Variants of a minibinder against a grass ankyrin-like protein

A phenylalanine on one of the target's helices lay at the centre of the binding site, with two aspartates to one side and a patch of methionines, leucine and lysine to the other. The target was an ankyrin-like protein from Poaceae, possibly a single domain of it, and the binder was a helical miniprotein of 93 residues. All structures and binding changes here were computed, and none was measured.

Target sequence: MYGHLPIEVAALCGARKDVETLFPVTSRIPCVHDWTVDGIINYAKSLPDVKDEEFCEAMLDMGKFQGREAVKNKDYRGAMHIYTKAIALNTRDASLFSNRSLCWLKLGEGEKALIDAEACRMMQPNWPEACYRQGAALMLLKDYKNACSSFLDGLKLEPENVKMNNALRLCLVQRKVDVIEND

Starting binder sequence: MDEIILEILEIAEEYFTKNPKKYKKIFKVIQGVFSNFIRKLVLASNLSNSEKILMAIFFKRFKKFLEGDSDDASDLISAIKEAIKDIKKSMNN

Here is the predicted structure of the unmutated complex.
Amino acid sequence: MYGHLPIEVAALCGARKDVETLFPVTSRIPCVHDWTVDGIINYAKSLPDVKDEEFCEAMLDMGKFQGREAVKNKDYRGAMHIYTKAIALNTRDASLFSNRSLCWLKLGEGEKALIDAEACRMMQPNWPEACYRQGAALMLLKDYKNACSSFLDGLKLEPENVKMNNALRLCLVQRKVDVIEND
Amino acid sequence: MDEIILEILEIAEEYFTKNPKKYKKIFKVIQGVFSNFIRKLVLASNLSNSEKILMAIFFKRFKKFLEGDSDDASDLISAIKEAIKDIKKSMNN
């Protein structure tokens, strides 16, 4: 088995004393040709630097791209997993919750879609897309009364939204049918 | 490279499981250099994009644990375990 983490970590920071303390108990690391304290330190210094913020931003951008590609390919479960990881990386991006809500809708998971749509509305209260996601989730749950309310909220923000108007009309029909059948 | 990353994660899991307080002190001193080293390995690796995102989550949880007041490593250990699971699964395929 390869060397212990503490000696590799000490070498990365250039802390000779920590490397010397761990040296007797550490298995040889195959990537280091000069198995001495100086050899380990020099190996660690040869690696190019990468900043935290640049790495995190690149990974988030990659996740968003991969999620969009998965949705395009109708891999909604794959997309949902990607967006879940991206949300863990940045919990304040409402677009990730909107995209995951769409994935849940396509997977038939109305309650999970609603949770994500409500997160969108909390983060951006004046966002018509969030209203649409909430209404769509409620439609899947057959809560037509509250679905219509959500679509109406969206239309107050964007009155000429064709998609929202069409969804409201369908919702009103379903609400009317639901009242008749319960009688 | 993927094997080296996996070995580092398995050792980190063991360390933070057995003695989170001790290793919090050790890694706090070397946080920047350690994180920089592992980021370089991840970018040079054959890890999938999904696994690279899991590594980014690891770095976020790692930083939070080291800079926070609590010695509770549960969130950090969870992130490490998830990355190990996915990397092992890919290596077996």

In the starting model, binder helix 3 lay along target D49 to F55, while helix 4 reached from F55 across to K85 and L89. Each variant was built on the current lead, initially this design, and compared with it.

The first variant combined N49V and L54D in helix 4. Binder N49 had rested against target M62 and Q66, and L54 against target K85. Predicted affinity was far higher, and the variant became the current lead. V49 kept the same neighbours, while D54 formed a salt bridge with K85. Binder L41 and K52 also reached target Y43 and M59, respectively. Valine plausibly suited the nonpolar methionine, and aspartate the positive lysine, but their contributions could not be separated.

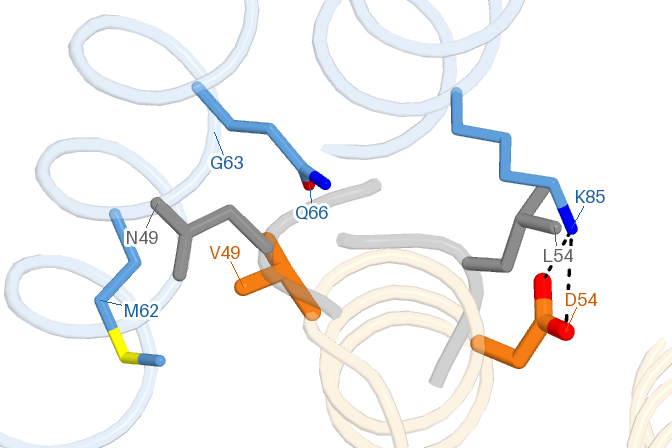
N49V and L54D near target M62, Q66 and K85, with old side chains in gray, new ones in orange and target residues in blue. Dashes in these pictures mark polar contacts in a single prediction; the description keeps to bonds found in a majority of the models.

V49A shortened the binder valine lying against target M62 and Q66. The computed change in binding was negligible, and V49 stayed. Alanine touched both residues in a shifted pose, suggesting that valine's extra methyl groups added little.

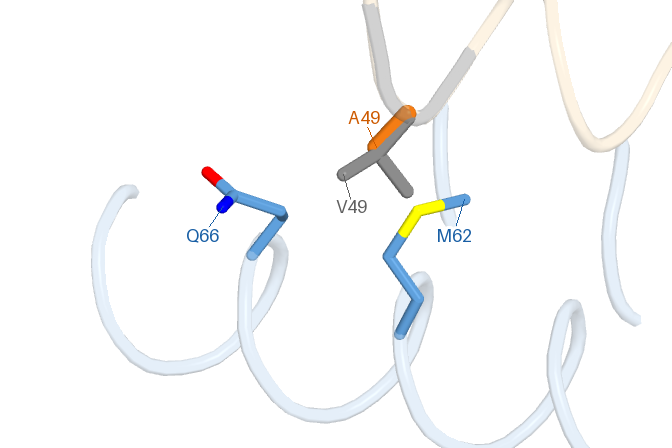
V49A beside target M62 and Q66, with the old binder overlaid on the new pose.

V49A was then paired with I4E in helix 1, where the isoleucine had nestled against target I29, V32 and W35. Modelled binding was greatly diminished, and neither replacement was kept. The complex could not be placed reliably, so there were no new contacts to read. Since V49A alone had been neutral, the likely cause was I4E, which put a charge against a hydrophobic patch.

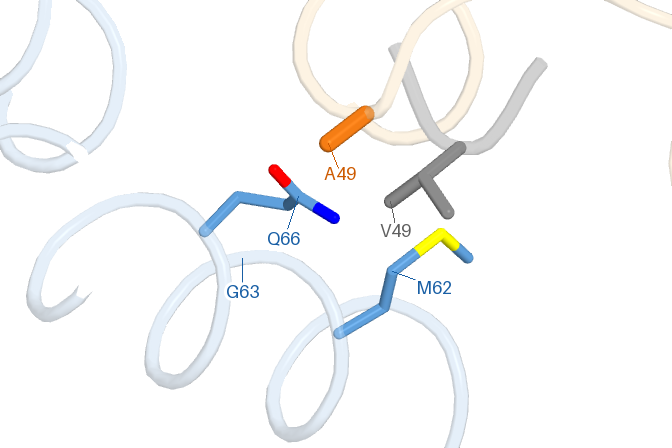
V49A with target M62, G63 and Q66.

D54N replaced the binder aspartate paired with target K85 by its neutral amide. This binder was predicted to hold the target less well than the current lead, and D54 was retained. N54 made a hydrogen bond to K85 in place of the salt bridge. The two side chains are nearly the same size, so the charge itself appeared to matter.

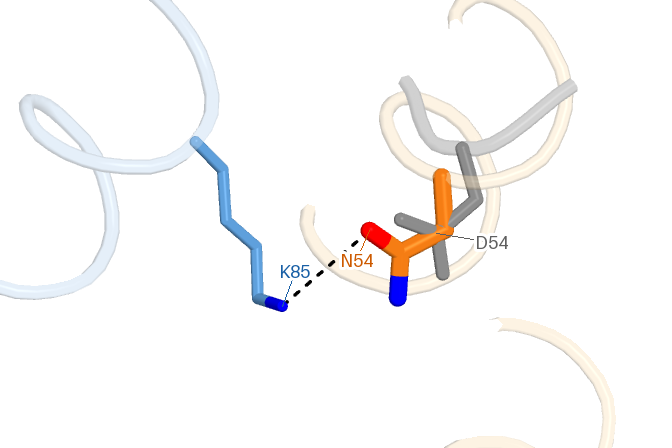
D54N beside target K85.

The next variant carried I8M in helix 1 and F59G in helix 4. Binder I8 had no consistent partner, whereas F59 leaned on target F55. The variant roughly matched the current lead in predicted binding and was not adopted. The pose moved, M8 reached target F23, and G59 lost hold of F55. A gain may have offset a loss, or neither contact may have mattered much.

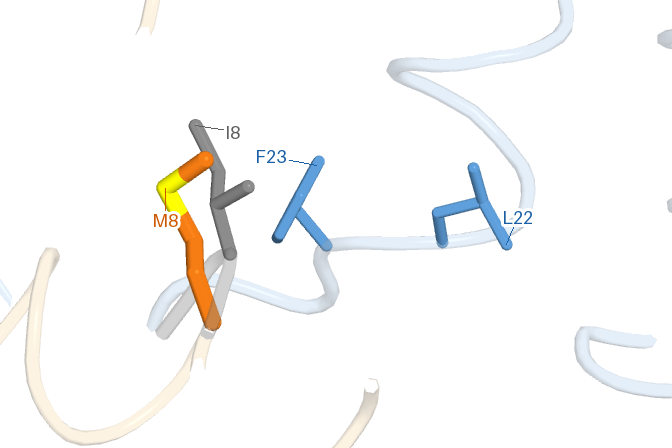
I8M near target L22 and F23.

V33G removed a helix 3 side chain that had touched target V9. Computed affinity was higher, and this became the current lead. G33 only grazed target L12 and C13, and binder L41 lost its contact with target Y43. These contacts did not explain the gain, though glycine might have eased crowding or backbone strain.

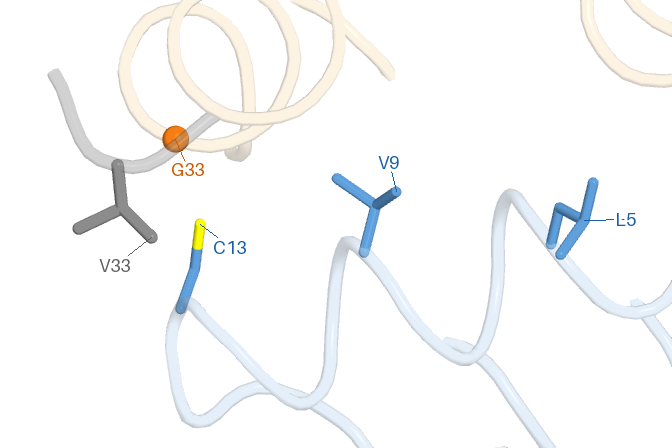
V33G near target L5, V9 and C13.

I53L changed the branching of a helix 4 residue set between target M59 and K85. The predicted change was an increase in binding, and the replacement was carried forward. L53 kept both neighbours and added target I82, while binder K60 gained a hydrogen bond to the backbone of target A88. Leucine branches farther from the backbone than isoleucine, which probably let it fill this largely nonpolar hollow more fully.

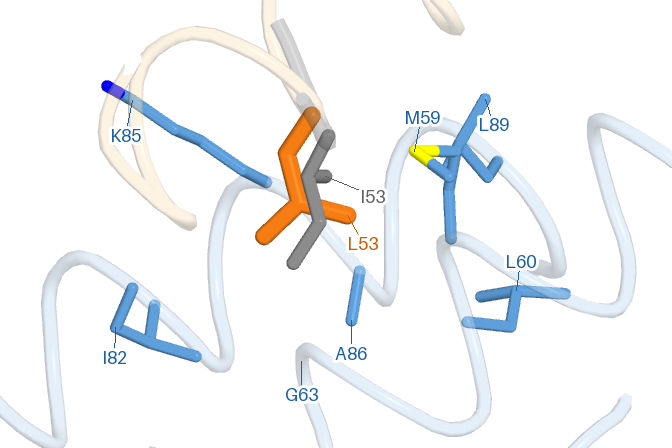
I53L among target M59, I82, K85 and L89.

F27I replaced a helix 2 ring that had lain against target L22. Binding was sharply diminished in the model, so F27 stayed. I27 found no lasting contact, and the binder changed position. The shorter, branched side chain probably could not span the gap to the target as the ring had.

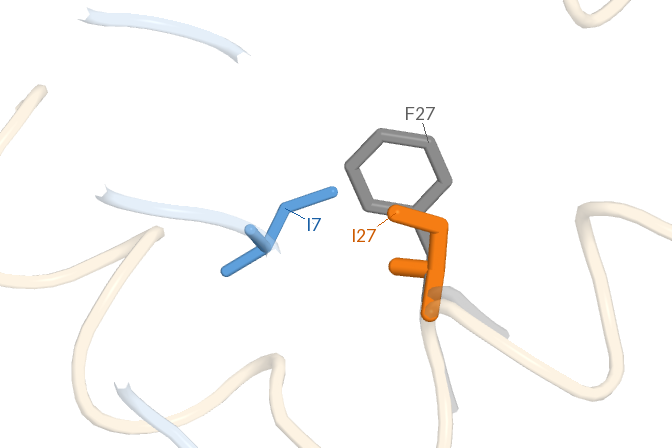
F27I with target I7, the old binder superimposed on the new pose.

S50W put tryptophan in place of a helix 4 serine that hydrogen bonded to target K85. The resulting binder was expected to stick less well than the current lead and was set aside. W50 spread over target H81, I82 and K85, and binder E82 gained a salt bridge to K85. However, the serine's hydrogen bond was gone, and binder L53 no longer reached target I82. The bulky ring seemed to displace better interactions than it supplied.

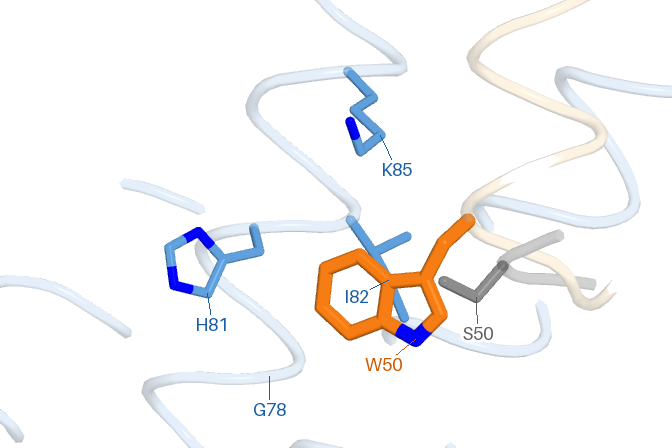
S50W beside target H81, I82 and K85.

I30D in helix 2 came together with F59L in helix 4. Binder I30 had only brushed target A11, V19 and L22, while F59 contacted target F55. The pair outperformed the current lead in predicted binding, and both were kept. In the shifted pose, D30 lay marginally against target E8, and L59 still met F55. Binder M1, R39 and K60 gained contacts with target I29, K51 and L89, respectively. An aspartate near a glutamate offered no obvious attraction, so the benefit may have come from reseating the binder, with neither replacement separately credited.

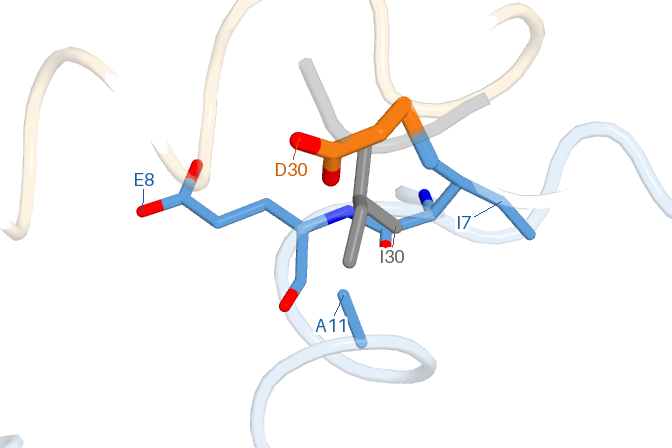
I30D near target I7, E8 and A11, with the old binder overlaid on the new pose.

V49L and D54F enlarged the binder residue facing target M62 and Q66 and the one salt bridged to target K85. Predicted affinity was far lower, and the pair was dropped. The pose shifted, L49 added target G63, and F54 lay against K85 with no charge to offer. Binder D86 also lost its salt bridge to K85, and L53 slipped off target I82. Losing the aspartate probably hurt, as it had with D54N, although crowding by L49 could have contributed.

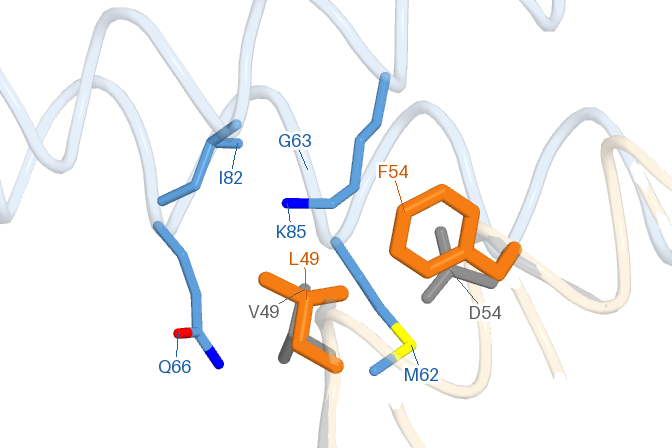
V49L and D54F with target M62, G63, Q66, I82 and K85.

Y15S in helix 1 was combined with L43I in helix 3. Binder Y15 had scarcely reached target G14, and L43 sat against target V50 and F55. The calculation showed essentially no change in binding, and the current lead stood. S15 had no stable contact, while I43 kept both partners despite a shift in pose. Apparently the tyrosine was peripheral, and either aliphatic isomer could serve at position 43.

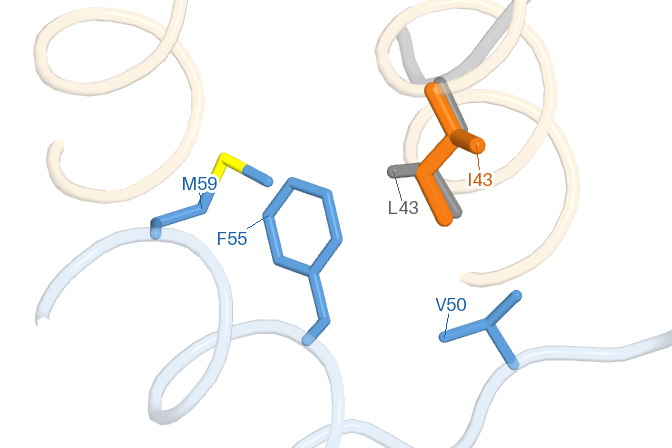
L43I beside target V50, F55 and M59.

Another variant joined L41M in helix 3 with D54K. Binder L41 had lightly touched target A44, and D54 was paired with target K85. Modelled binding was diminished, and neither replacement was retained. M41 only skimmed target I40 and A44. K54 placed a positive charge beside K85, whose salt bridge with binder D86 also disappeared. Reversing the charge was the likelier cause, in line with the other variants at position 54, though L41M was not tested alone.

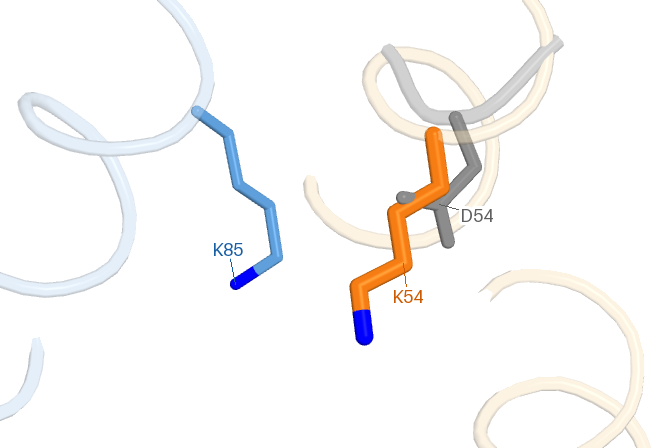
D54K beside target K85.

R39W replaced a helix 3 arginine that formed a salt bridge with target D52, hydrogen bonded to the backbone of V50, and lay along V50, K51, D52 and F55. This binder was predicted to grip the target far less well than the current lead, so R39 remained. W39 hydrogen bonded to D52 and touched F55 and M59, but the salt bridge and backbone bond were lost. As the pose moved, binder L43 left target V50 and binder L59 left F55. Tryptophan apparently could not reproduce arginine's combination of charge, reach and flexibility.

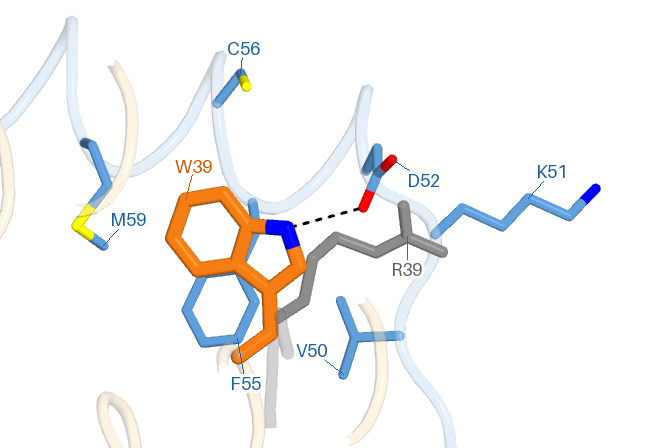
R39W among target V50, K51, D52, F55 and M59.

I4Y was tried with R39D. Binder I4 now rested on target I40, and R39 held its network around target V50 and D52. The variant underperformed the current lead in computed binding and was not kept. Y4 retained I40 and added target V25. D39 still touched F55 but lost the backbone bond and brought a negative charge close to D52. That loss and repulsion were the probable cause, while the effect of the tyrosine remained unresolved.

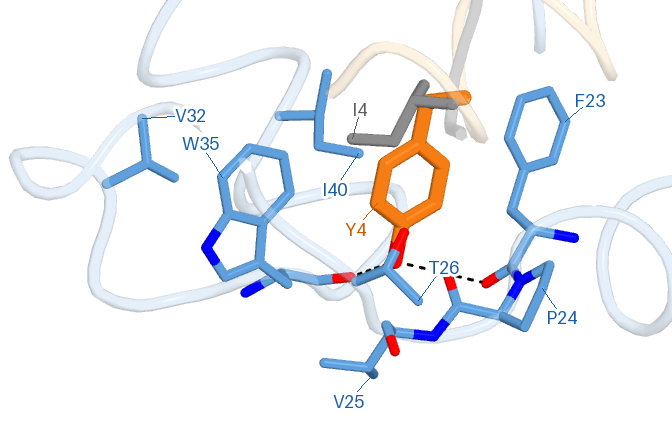
I4Y near target V25, V32, W35 and I40.

I4V trimmed the binder isoleucine that contacted target I40. Predicted affinity was similar, and I4 stayed. V4 still reached I40 in an adjusted pose, and binder F27 picked up target L12. A slightly smaller hydrophobic side chain seemed sufficient here.

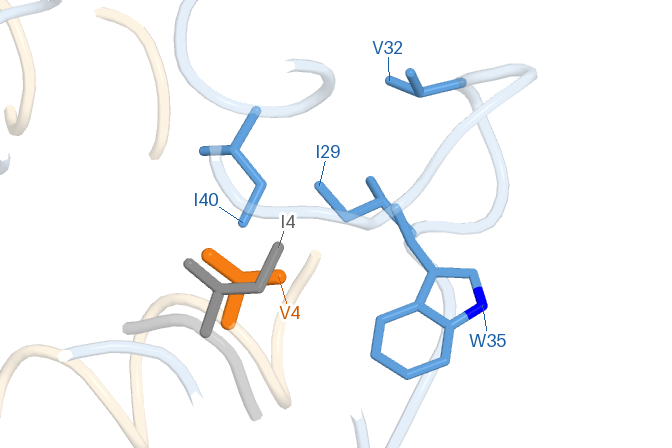
I4V among target I29, V32, W35 and I40.

The best design overall carried I30D, V33G, N49V, I53L, L54D and F59L. It was predicted to bind far better than the starting design, and its interface was modelled with confidence.

Final binder sequence: MDEIILEILEIAEEYFTKNPKKYKKIFKVDQGGFSNFIRKLVLASNLSVSEKLDMAIFLKRFKKFLEGDSDDASDLISAIKEAIKDIKKSMNN

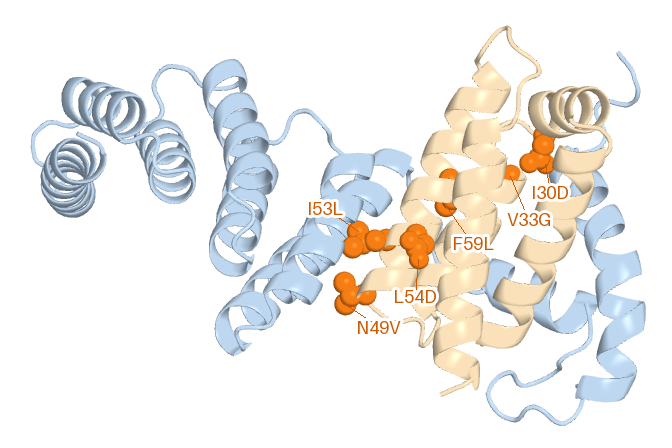
The whole final complex, with the target in pale blue, the binder in pale orange and side chains that differ from the start as orange spheres.

Taken together, the predictions favored a hydrophobic centre flanked by complementary charges. On one side, binder R39 paired with target D52 and the backbone of V50, supported by the untested N36 and K40 at target D49. On the other, target K85 was best served by aspartate at binder position 54, alongside the small polar S50 and the acidic D86. Between them, binder L43, L53, A56, I57 and L59 covered the surface around target F55, M59, I82 and L89, with leucine preferred to isoleucine at 53.

Farther out, the models favored a hydrophobic residue at binder position 4, phenylalanine at 27 and glycine at 33, while aspartate at 30 was assessed only together with L59. Valine and alanine served about equally at 49. The changes to avoid, by these predictions, were losing or reversing the charges at 39 and 54, placing an acid at 4, shortening the side chain at 27, and putting a bulky ring in place of a polar contact at 39, 50 or 54.